Researcher: The target is the phosphohistidine phosphatase SixA from Actinomycetota: MQLYLVRHAEATPGDPDELRPLSDEGREQARELGERLRADGVAPDVVLTSPLLRARETGEALARATGARYEADARLAPGATVETVKEAVSGRGERVVVVGHQPDCGRIAATLGGGEEPRFPAAGMVVLQL

The starting binder is a nanobody: DVQLVESGGGLVQPGGSLRLSCAASGFTISSYLMGWFRQAPGKEREFIGSILVIVNTENYAVSEKGRFTISRDNSKNTLYLQMNSLRPEDTAVYYCAALRVYFGGRDFDYWGQGTLVTVSS

The two are predicted to dock like this:
Amino acid sequence: MQLYLVRHAEATPGDPDELRPLSDEGREQARELGERLRADGVAPDVVLTSPLLRARETGEALARATGARYEADARLAPGATVETVKEAVSGRGERVVVVGHQPDCGRIAATLGGGEEPRFPAAGMVVLQL
Amino acid sequence: DVQLVESGGGLVQPGGSLRLSCAASGFTISSYLMGWFRQAPGKEREFIGSILVIVNTENYAVSEKGRFTISRDNSKNTLYLQMNSLRPEDTAVYYCAALRVYFGGRDFDYWGQGTLVTVSS
């Protein structure tokens, strides 16, 4: 199966951390990523997100652009690992988008890709095989 | 019906400690983002700390780090706030709040009635 691993888009500062929403720039970043997925013909079976608002809002934009549904999964919260991602995506289809956080995304990508940790900017994405 | 009931407030001397409780009913806290807030007289409500219970991840306001600790007992469906080294400026009504993050929640939906904490000599 293909894992589309995404770092959430830029968020505003604020309290509580869990409810920091996307900034205006972050909303544009998420929209542009969603349009790239749609233009490339990516049809995810589902978009899974961290329960934190910035990840949920990023995932919502990707789901809207691609026609997929999205839902939150606690296993994708900060501290996510290859193991928790595998658990979350198990049985969810052949193309799954996961929206998470740094430094988790970089570490997961390095582990699955077997190489150097990639740069992971806001709304950055890598495609990995599981 | 969702209910949050705070207790454990009262009068305490500066430097003292209190433990607040928030008993939840009508939902299971394990599926929620739970928060503590306070409102001093004449001031806006301010955030103290939160816990995303299912992953046991805590977050605190910078000014309260190290003095206040959030905990819970899932078997009693109860959230706690341990407050140490209390100061007169901690005098406020303390509120518990809850948010259902897995169903698209974007702000706390449920609030308790509050419990008064007074820190005075």

How does it sit on the target?

Modeller: Every structure and outcome here is predicted, with nothing measured. Numbering is sequential along each chain and follows no antibody scheme.

The binder gathers around the target loop from Asp15 to Leu19. Framework Phe47 rests against Asp15 and Pro16, Leu33 in CDR1 covers Glu18 and Leu19, and Ser50 in CDR2 hydrogen bonds to Glu18. From CDR3, Leu99 and Phe108 also meet Leu19.

Nearby, binder Leu52 and Tyr102 lie against target Pro51, and binder Ile54 and Val55 against target Ala74. Along a target helix, Arg56 hydrogen bonds to the backbone of binder Gly105, while Glu57 and Glu60 form salt bridges with binder Arg106.

Researcher: What does I54K do in the binder's CDR2?

Modeller: It is disfavored by the calculation. Isoleucine offers target Ala74 a branched, nonpolar surface, whereas lysine is flexible and charged. This design has no reliable placement, so the lysine's contacts are unknown.

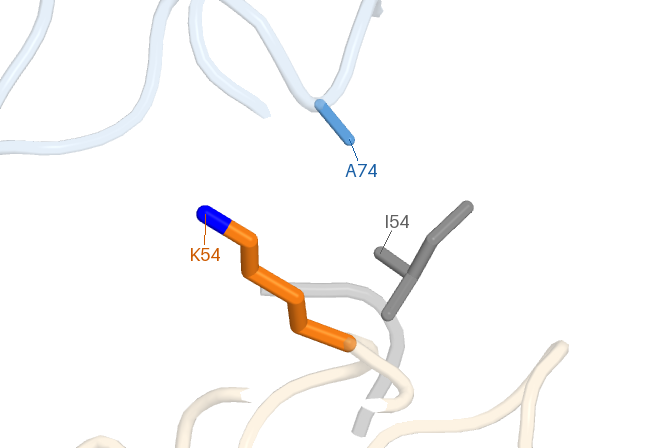
I54K overlaid on the earlier pose near target Ala74, with the old side chain gray, the new one orange and the target blue. The close-ups each come from a single predicted structure, whose polar contacts are dashed; the text goes by what most predictions agree on, which may be fewer bonds.

Researcher: What about N59F/G104F?

Modeller: The calculation disfavors the pair. Asn59 in CDR2 skims target Asp15 through Glu18, and Gly104 in CDR3 grazes target Arg56. With two added rings, the binding geometry becomes uncertain, and either could be responsible.

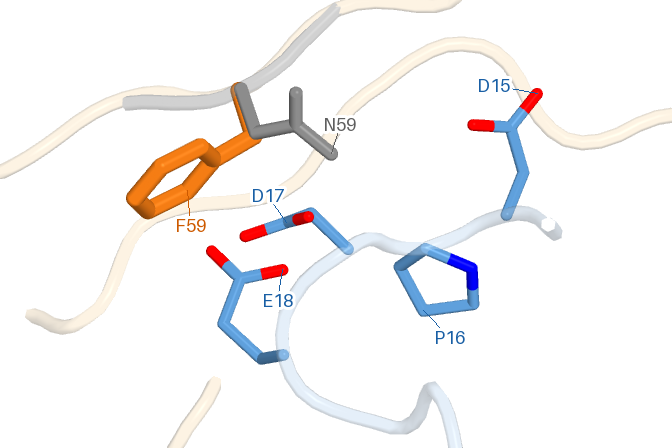
N59F overlaid on the earlier pose beside target Asp15 through Glu18.

Researcher: And N59Y alone?

Modeller: That is disfavored too, and no dependable complex emerges. Tyrosine can hydrogen bond, as asparagine can, but its ring may be awkward beside this largely acidic target loop.

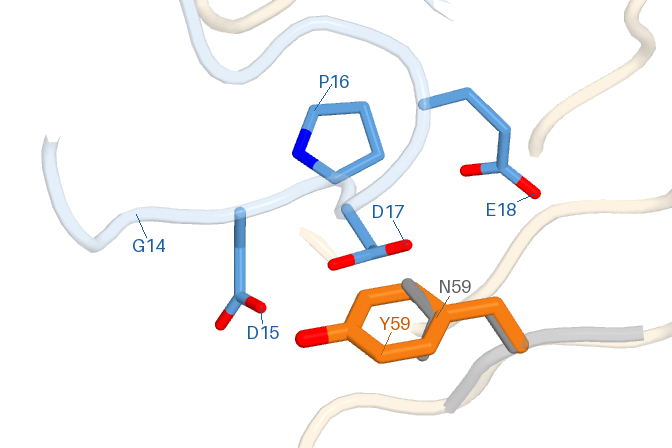
N59Y superimposed on the earlier pose beside target Gly14 through Glu18.

Researcher: How does L33N/T57N fare?

Modeller: It is disfavored relative to the start. Binder Leu33 covers target Glu18 and Leu19, while Thr57 in CDR2 only brushes Glu18. Losing leucine's nonpolar cover is a plausible cost, but the substitutions come together and neither asparagine can be placed reliably.

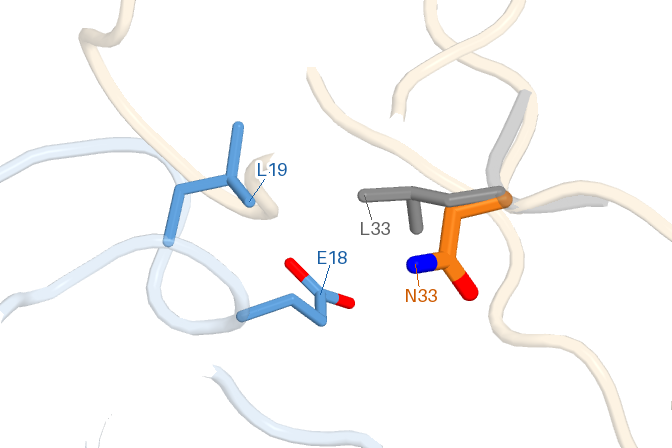
L33N overlaid on the earlier pose near target Glu18 and Leu19.

Researcher: What does N59F do by itself?

Modeller: The calculation disfavors it even with binder Gly104 intact. Asparagine's light contact with the acidic target loop gives way to an uncertain pose. Together with N59Y, this suggests that aromatic bulk suits the spot poorly.

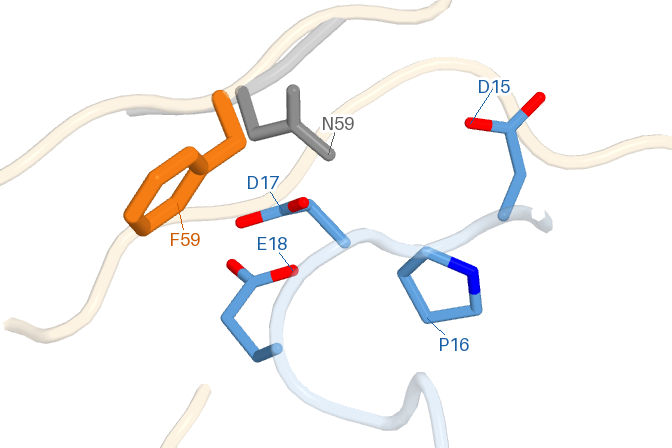
N59F beside target Asp15, Pro16, Asp17 and Glu18.

Researcher: And V55S, also in CDR2?

Modeller: Serine is disfavored, so the start remains the best design so far. Valine sits against the methyl group of target Ala74. A smaller, polar side chain probably covers it less well, though the new arrangement is unresolved.

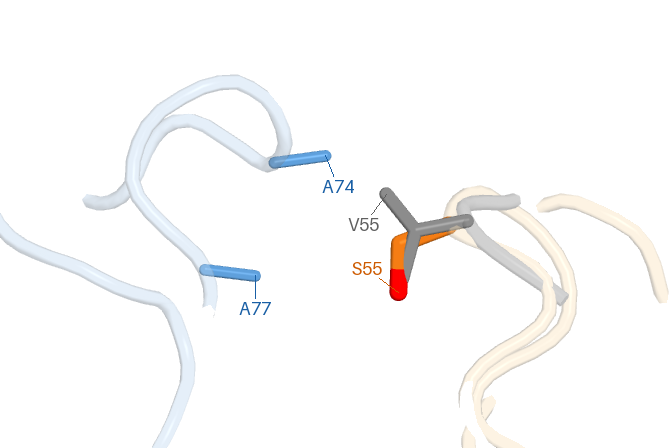
V55S superimposed on the earlier pose near target Ala74 and Ala77.

Researcher: What happens with Y102E in CDR3?

Modeller: It is favored by the calculation and becomes the best design so far. Tyrosine lies against target Pro51 and Ala72, whereas glutamate only grazes Ala72, and the binder shifts. Reduced contact doesn't explain the gain, though the changed seating might contribute.

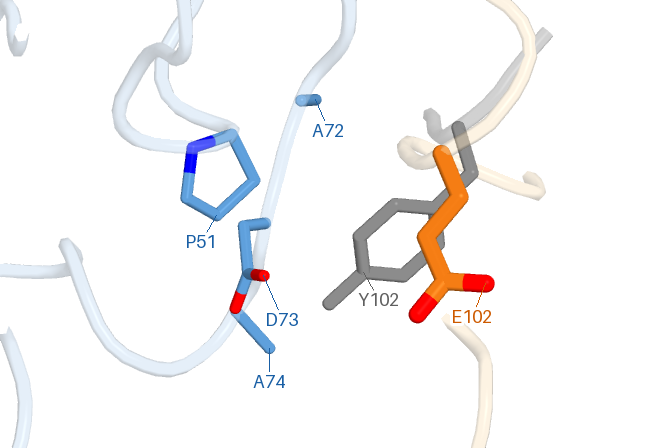
Y102E near target Pro51, Ala72, Asp73 and Ala74.

Researcher: With Glu102 carried forward, what about I54R/R106N?

Modeller: That design is strongly disfavored, with no trustworthy pose. Binder Arg106 leans on target Leu53 and pairs with target Glu57 and Glu60, and asparagine lacks both its reach and its charge. That loss may matter, but the binder's contact with target Ala74 is also exposed to change through I54R.

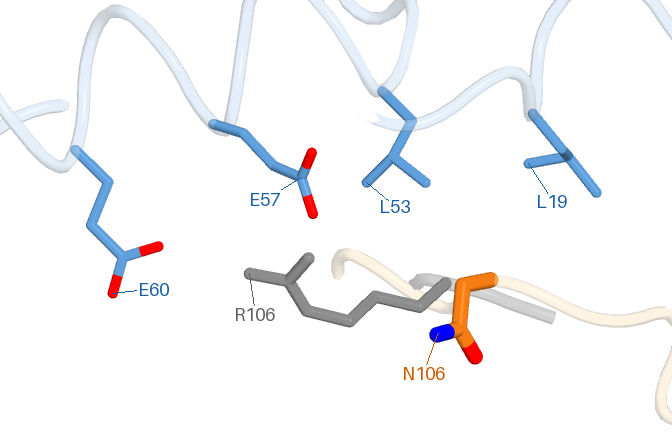
R106N near target Leu19, Leu53, Glu57 and Glu60.

Researcher: And N59F/L99G?

Modeller: The calculation disfavors it heavily and cannot settle on a placement. Glycine removes a CDR3 side chain that meets target Leu19 and adds backbone flexibility. Since N59F is unfavorable alone in the starting design, the loss can't be assigned solely to L99G.

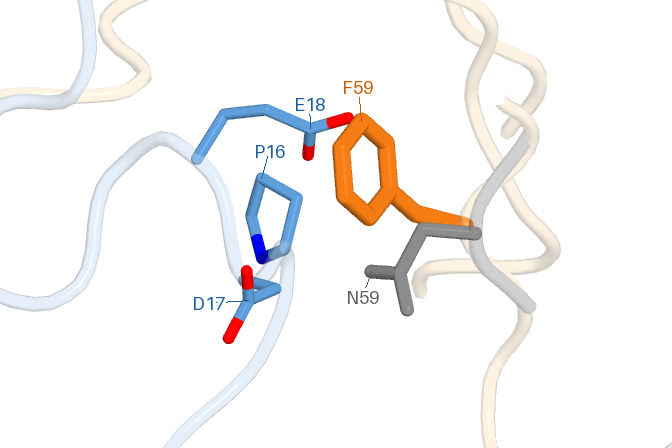
N59F overlaid on the earlier pose near target Pro16, Asp17 and Glu18.

Researcher: What comes of I54K/T57N?

Modeller: This pair is favored, and both substitutions carry forward. Binder Lys54 rests on target Ala74 as isoleucine does, presumably through its hydrocarbon stem. Where binder Thr57 brushes target Glu18, Asn57 hydrogen bonds to the backbone of target Pro78, although binder Val55 loses contact with target Ala77.

The new bond may help, but its effect isn't isolated. Both substitutions appear earlier in disfavored designs, so context seems to matter.

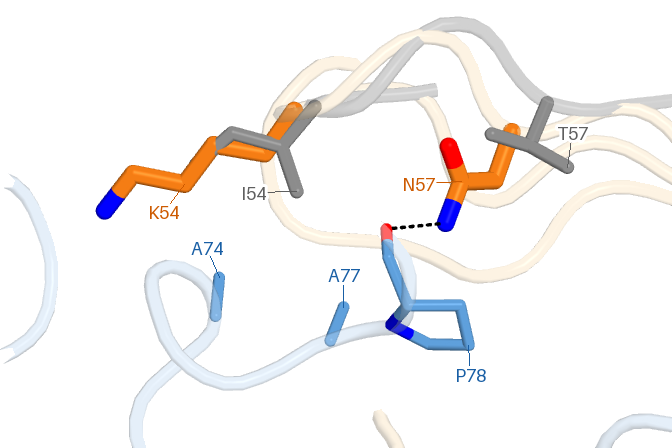
I54K/T57N near target Ala74, Ala77 and Pro78.

Researcher: What if E102Y restores the tyrosine?

Modeller: It is disfavored by a wide margin. Binder Glu102 makes only glancing contact with target Ala72 and Ala74, yet replacing it leaves the complex uncertain. Those contacts don't account for the loss.

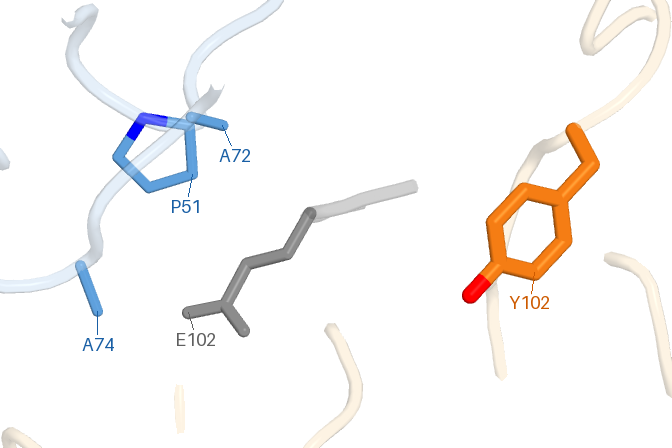
E102Y superimposed on the earlier pose near target Pro51, Ala72 and Ala74.

Researcher: How about L33Y/N57T?

Modeller: The calculation strongly disfavors it and gives no reliable arrangement. Tyrosine may crowd target Glu18 and Leu19 where leucine fits, and threonine may miss asparagine's hydrogen bond to target Pro78. The two effects can't be separated.

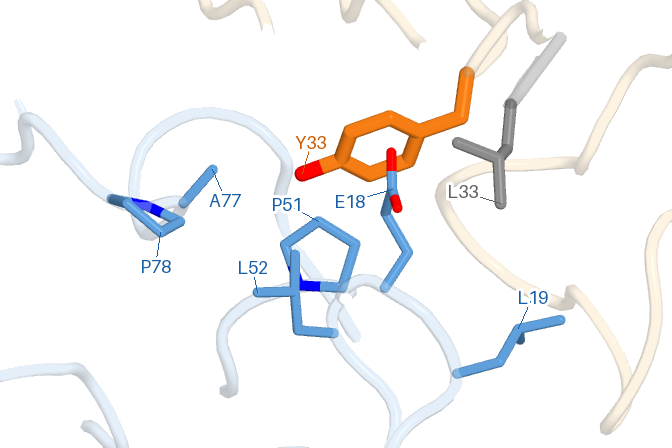
L33Y among target residues including Glu18, Leu19, Pro51 and Pro78.

Researcher: And E58T in CDR2?

Modeller: Threonine is favored and joins the best design so far. Neither residue keeps a steady contact with the target, so contacts offer no explanation. Removing a negative charge from a binder facing an acidic loop could help, but that is an inference.

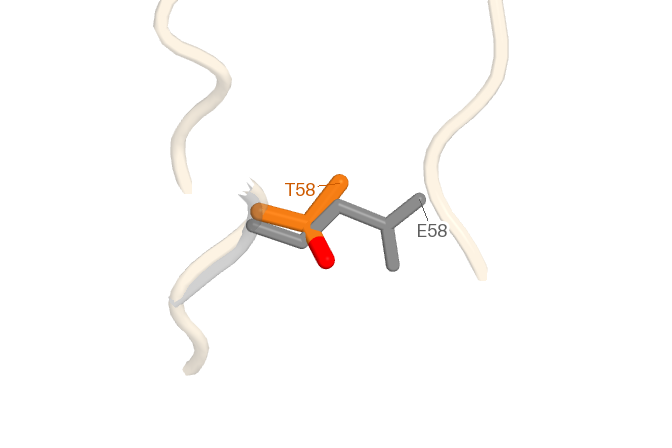
E58T, with no target residue close enough to be drawn.

Researcher: With Thr58 in place, how does E102Y fare?

Modeller: Again it is strongly disfavored. Glutamate hardly reaches target Ala72, and the tyrosine design can't be positioned with confidence. The cause remains unclear, and binder Glu102 stays.

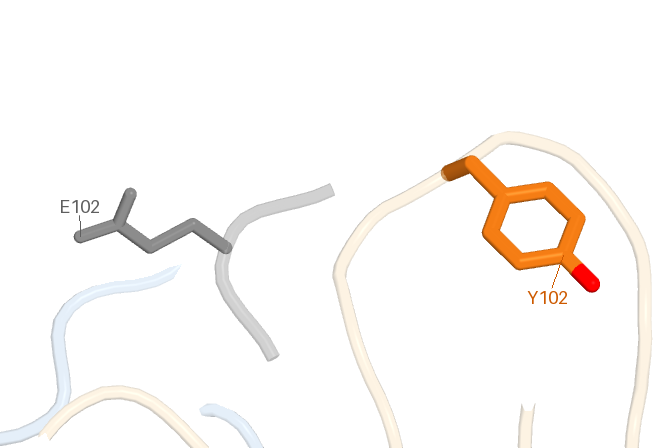
E102Y overlaid on the earlier pose, with no target residue close enough to be drawn.

Researcher: What about L33N on its own?

Modeller: The calculation disfavors it sharply. Leucine's fit against target Glu18 and Leu19 gives way to an unresolved complex. Asparagine is similar in size but polar, which suggests that this CDR1 position needs nonpolar surface.

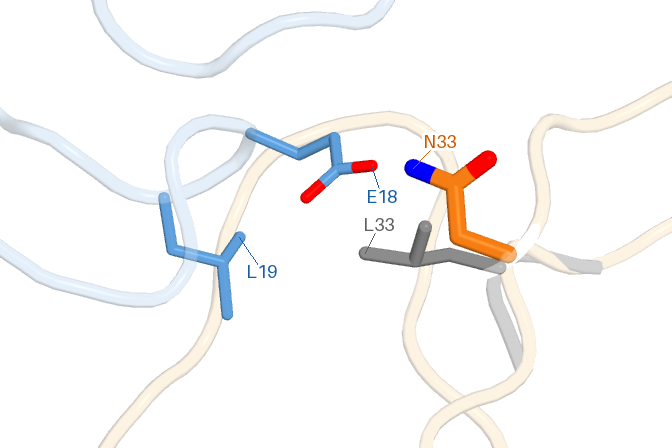
L33N superimposed on the earlier pose near target Glu18 and Leu19.

Researcher: And S50R/G104A?

Modeller: Together they are heavily disfavored. In the best design so far, binder Ser50 hydrogen bonds to target Glu18, and the backbone of binder Gly104 to target Arg56. Arginine may be too large despite its complementary charge, or alanine may restrict the CDR3 backbone. Without a dependable pose, both possibilities stay open.

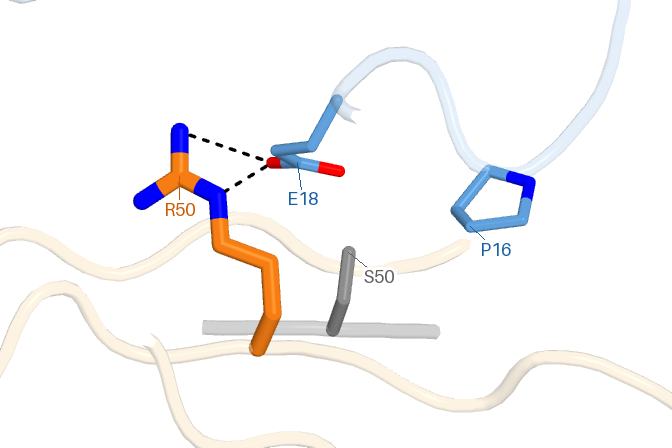
S50R near target Pro16 and Glu18.

Researcher: How does N59T/R106Y compare?

Modeller: It is also strongly disfavored, and its contacts are uncertain. Binder Asn59 now rests against target Asp17, while binder Arg106 lies on target Leu53 and pairs with target Glu57. Tyrosine can't supply that salt bridge, though threonine may add its own cost.

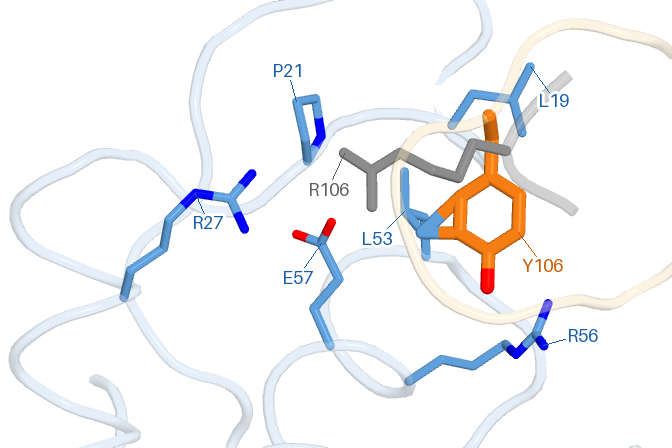
R106Y among target residues including Leu53, Arg56 and Glu57.

Researcher: What does E102Y/F103R do?

Modeller: The calculation favors it, and both substitutions are kept. Where glutamate grazes target Ala72, binder Tyr102 lies against target Pro51, Ala72 and Ala74, although binder Gly104 loses its backbone bond to target Arg56.

E102Y alone is strongly disfavored on the same background, so F103R makes the difference when tyrosine is present. Neither Phe103 nor Arg103 steadily touches the target, which suggests an indirect effect, perhaps through CDR3 shape or overall charge.

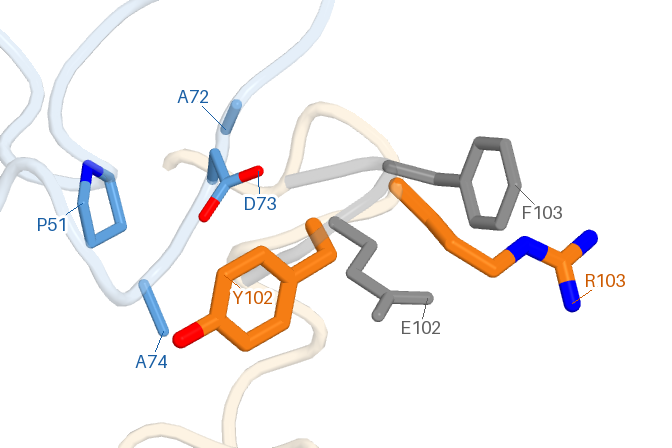
E102Y/F103R near target Pro51, Ala72, Asp73 and Ala74.

Researcher: Which design is best overall?

Modeller: The one carrying I54K/T57N/E58T/F103R is strongly favored over the start and has a confidently predicted interface: DVQLVESGGGLVQPGGSLRLSCAASGFTISSYLMGWFRQAPGKEREFIGSILVKVNNTNYAVSEKGRFTISRDNSKNTLYLQMNSLRPEDTAVYYCAALRVYRGGRDFDYWGQGTLVTVSS

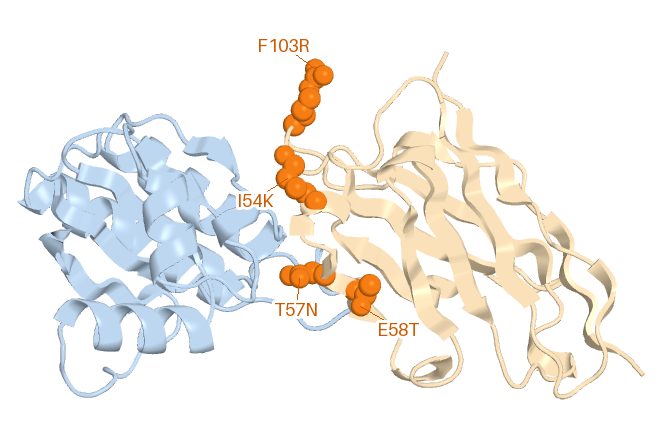
The whole final complex, with the target pale blue, the binder pale orange and side chains that differ from the start as orange spheres.

Researcher: So what does this target want from a binder?

Modeller: The predictions favor nonpolar cover over the target loop from Asp15 to Leu19, supplied by binder Leu33, Phe47, Leu99 and Phe108. Leu33 has the most direct support, while the two phenylalanines are never varied. The target patch of Pro51, Ala72 and Ala74 takes further packing from binder Leu52, Lys54, Val55, Val101 and Tyr102.

The favored polar contacts join a small binder Ser50 to target Glu18, binder Asn57 to the target Pro78 backbone, the binder Gly105 backbone to target Arg56, and a long, positive binder Arg106 to target Glu57. Away from direct contact, the binder fares better with Thr58 than Glu58, and in the later designs its Tyr102 is favored only alongside Arg103.

On the binder, the predictions argue against polar replacements for Leu33 or Val55 and aromatic rings at position 59. Enlarging Ser50 or Gly104, removing the Leu99 side chain and neutralizing Arg106 also look risky, though that evidence comes only from paired substitutions.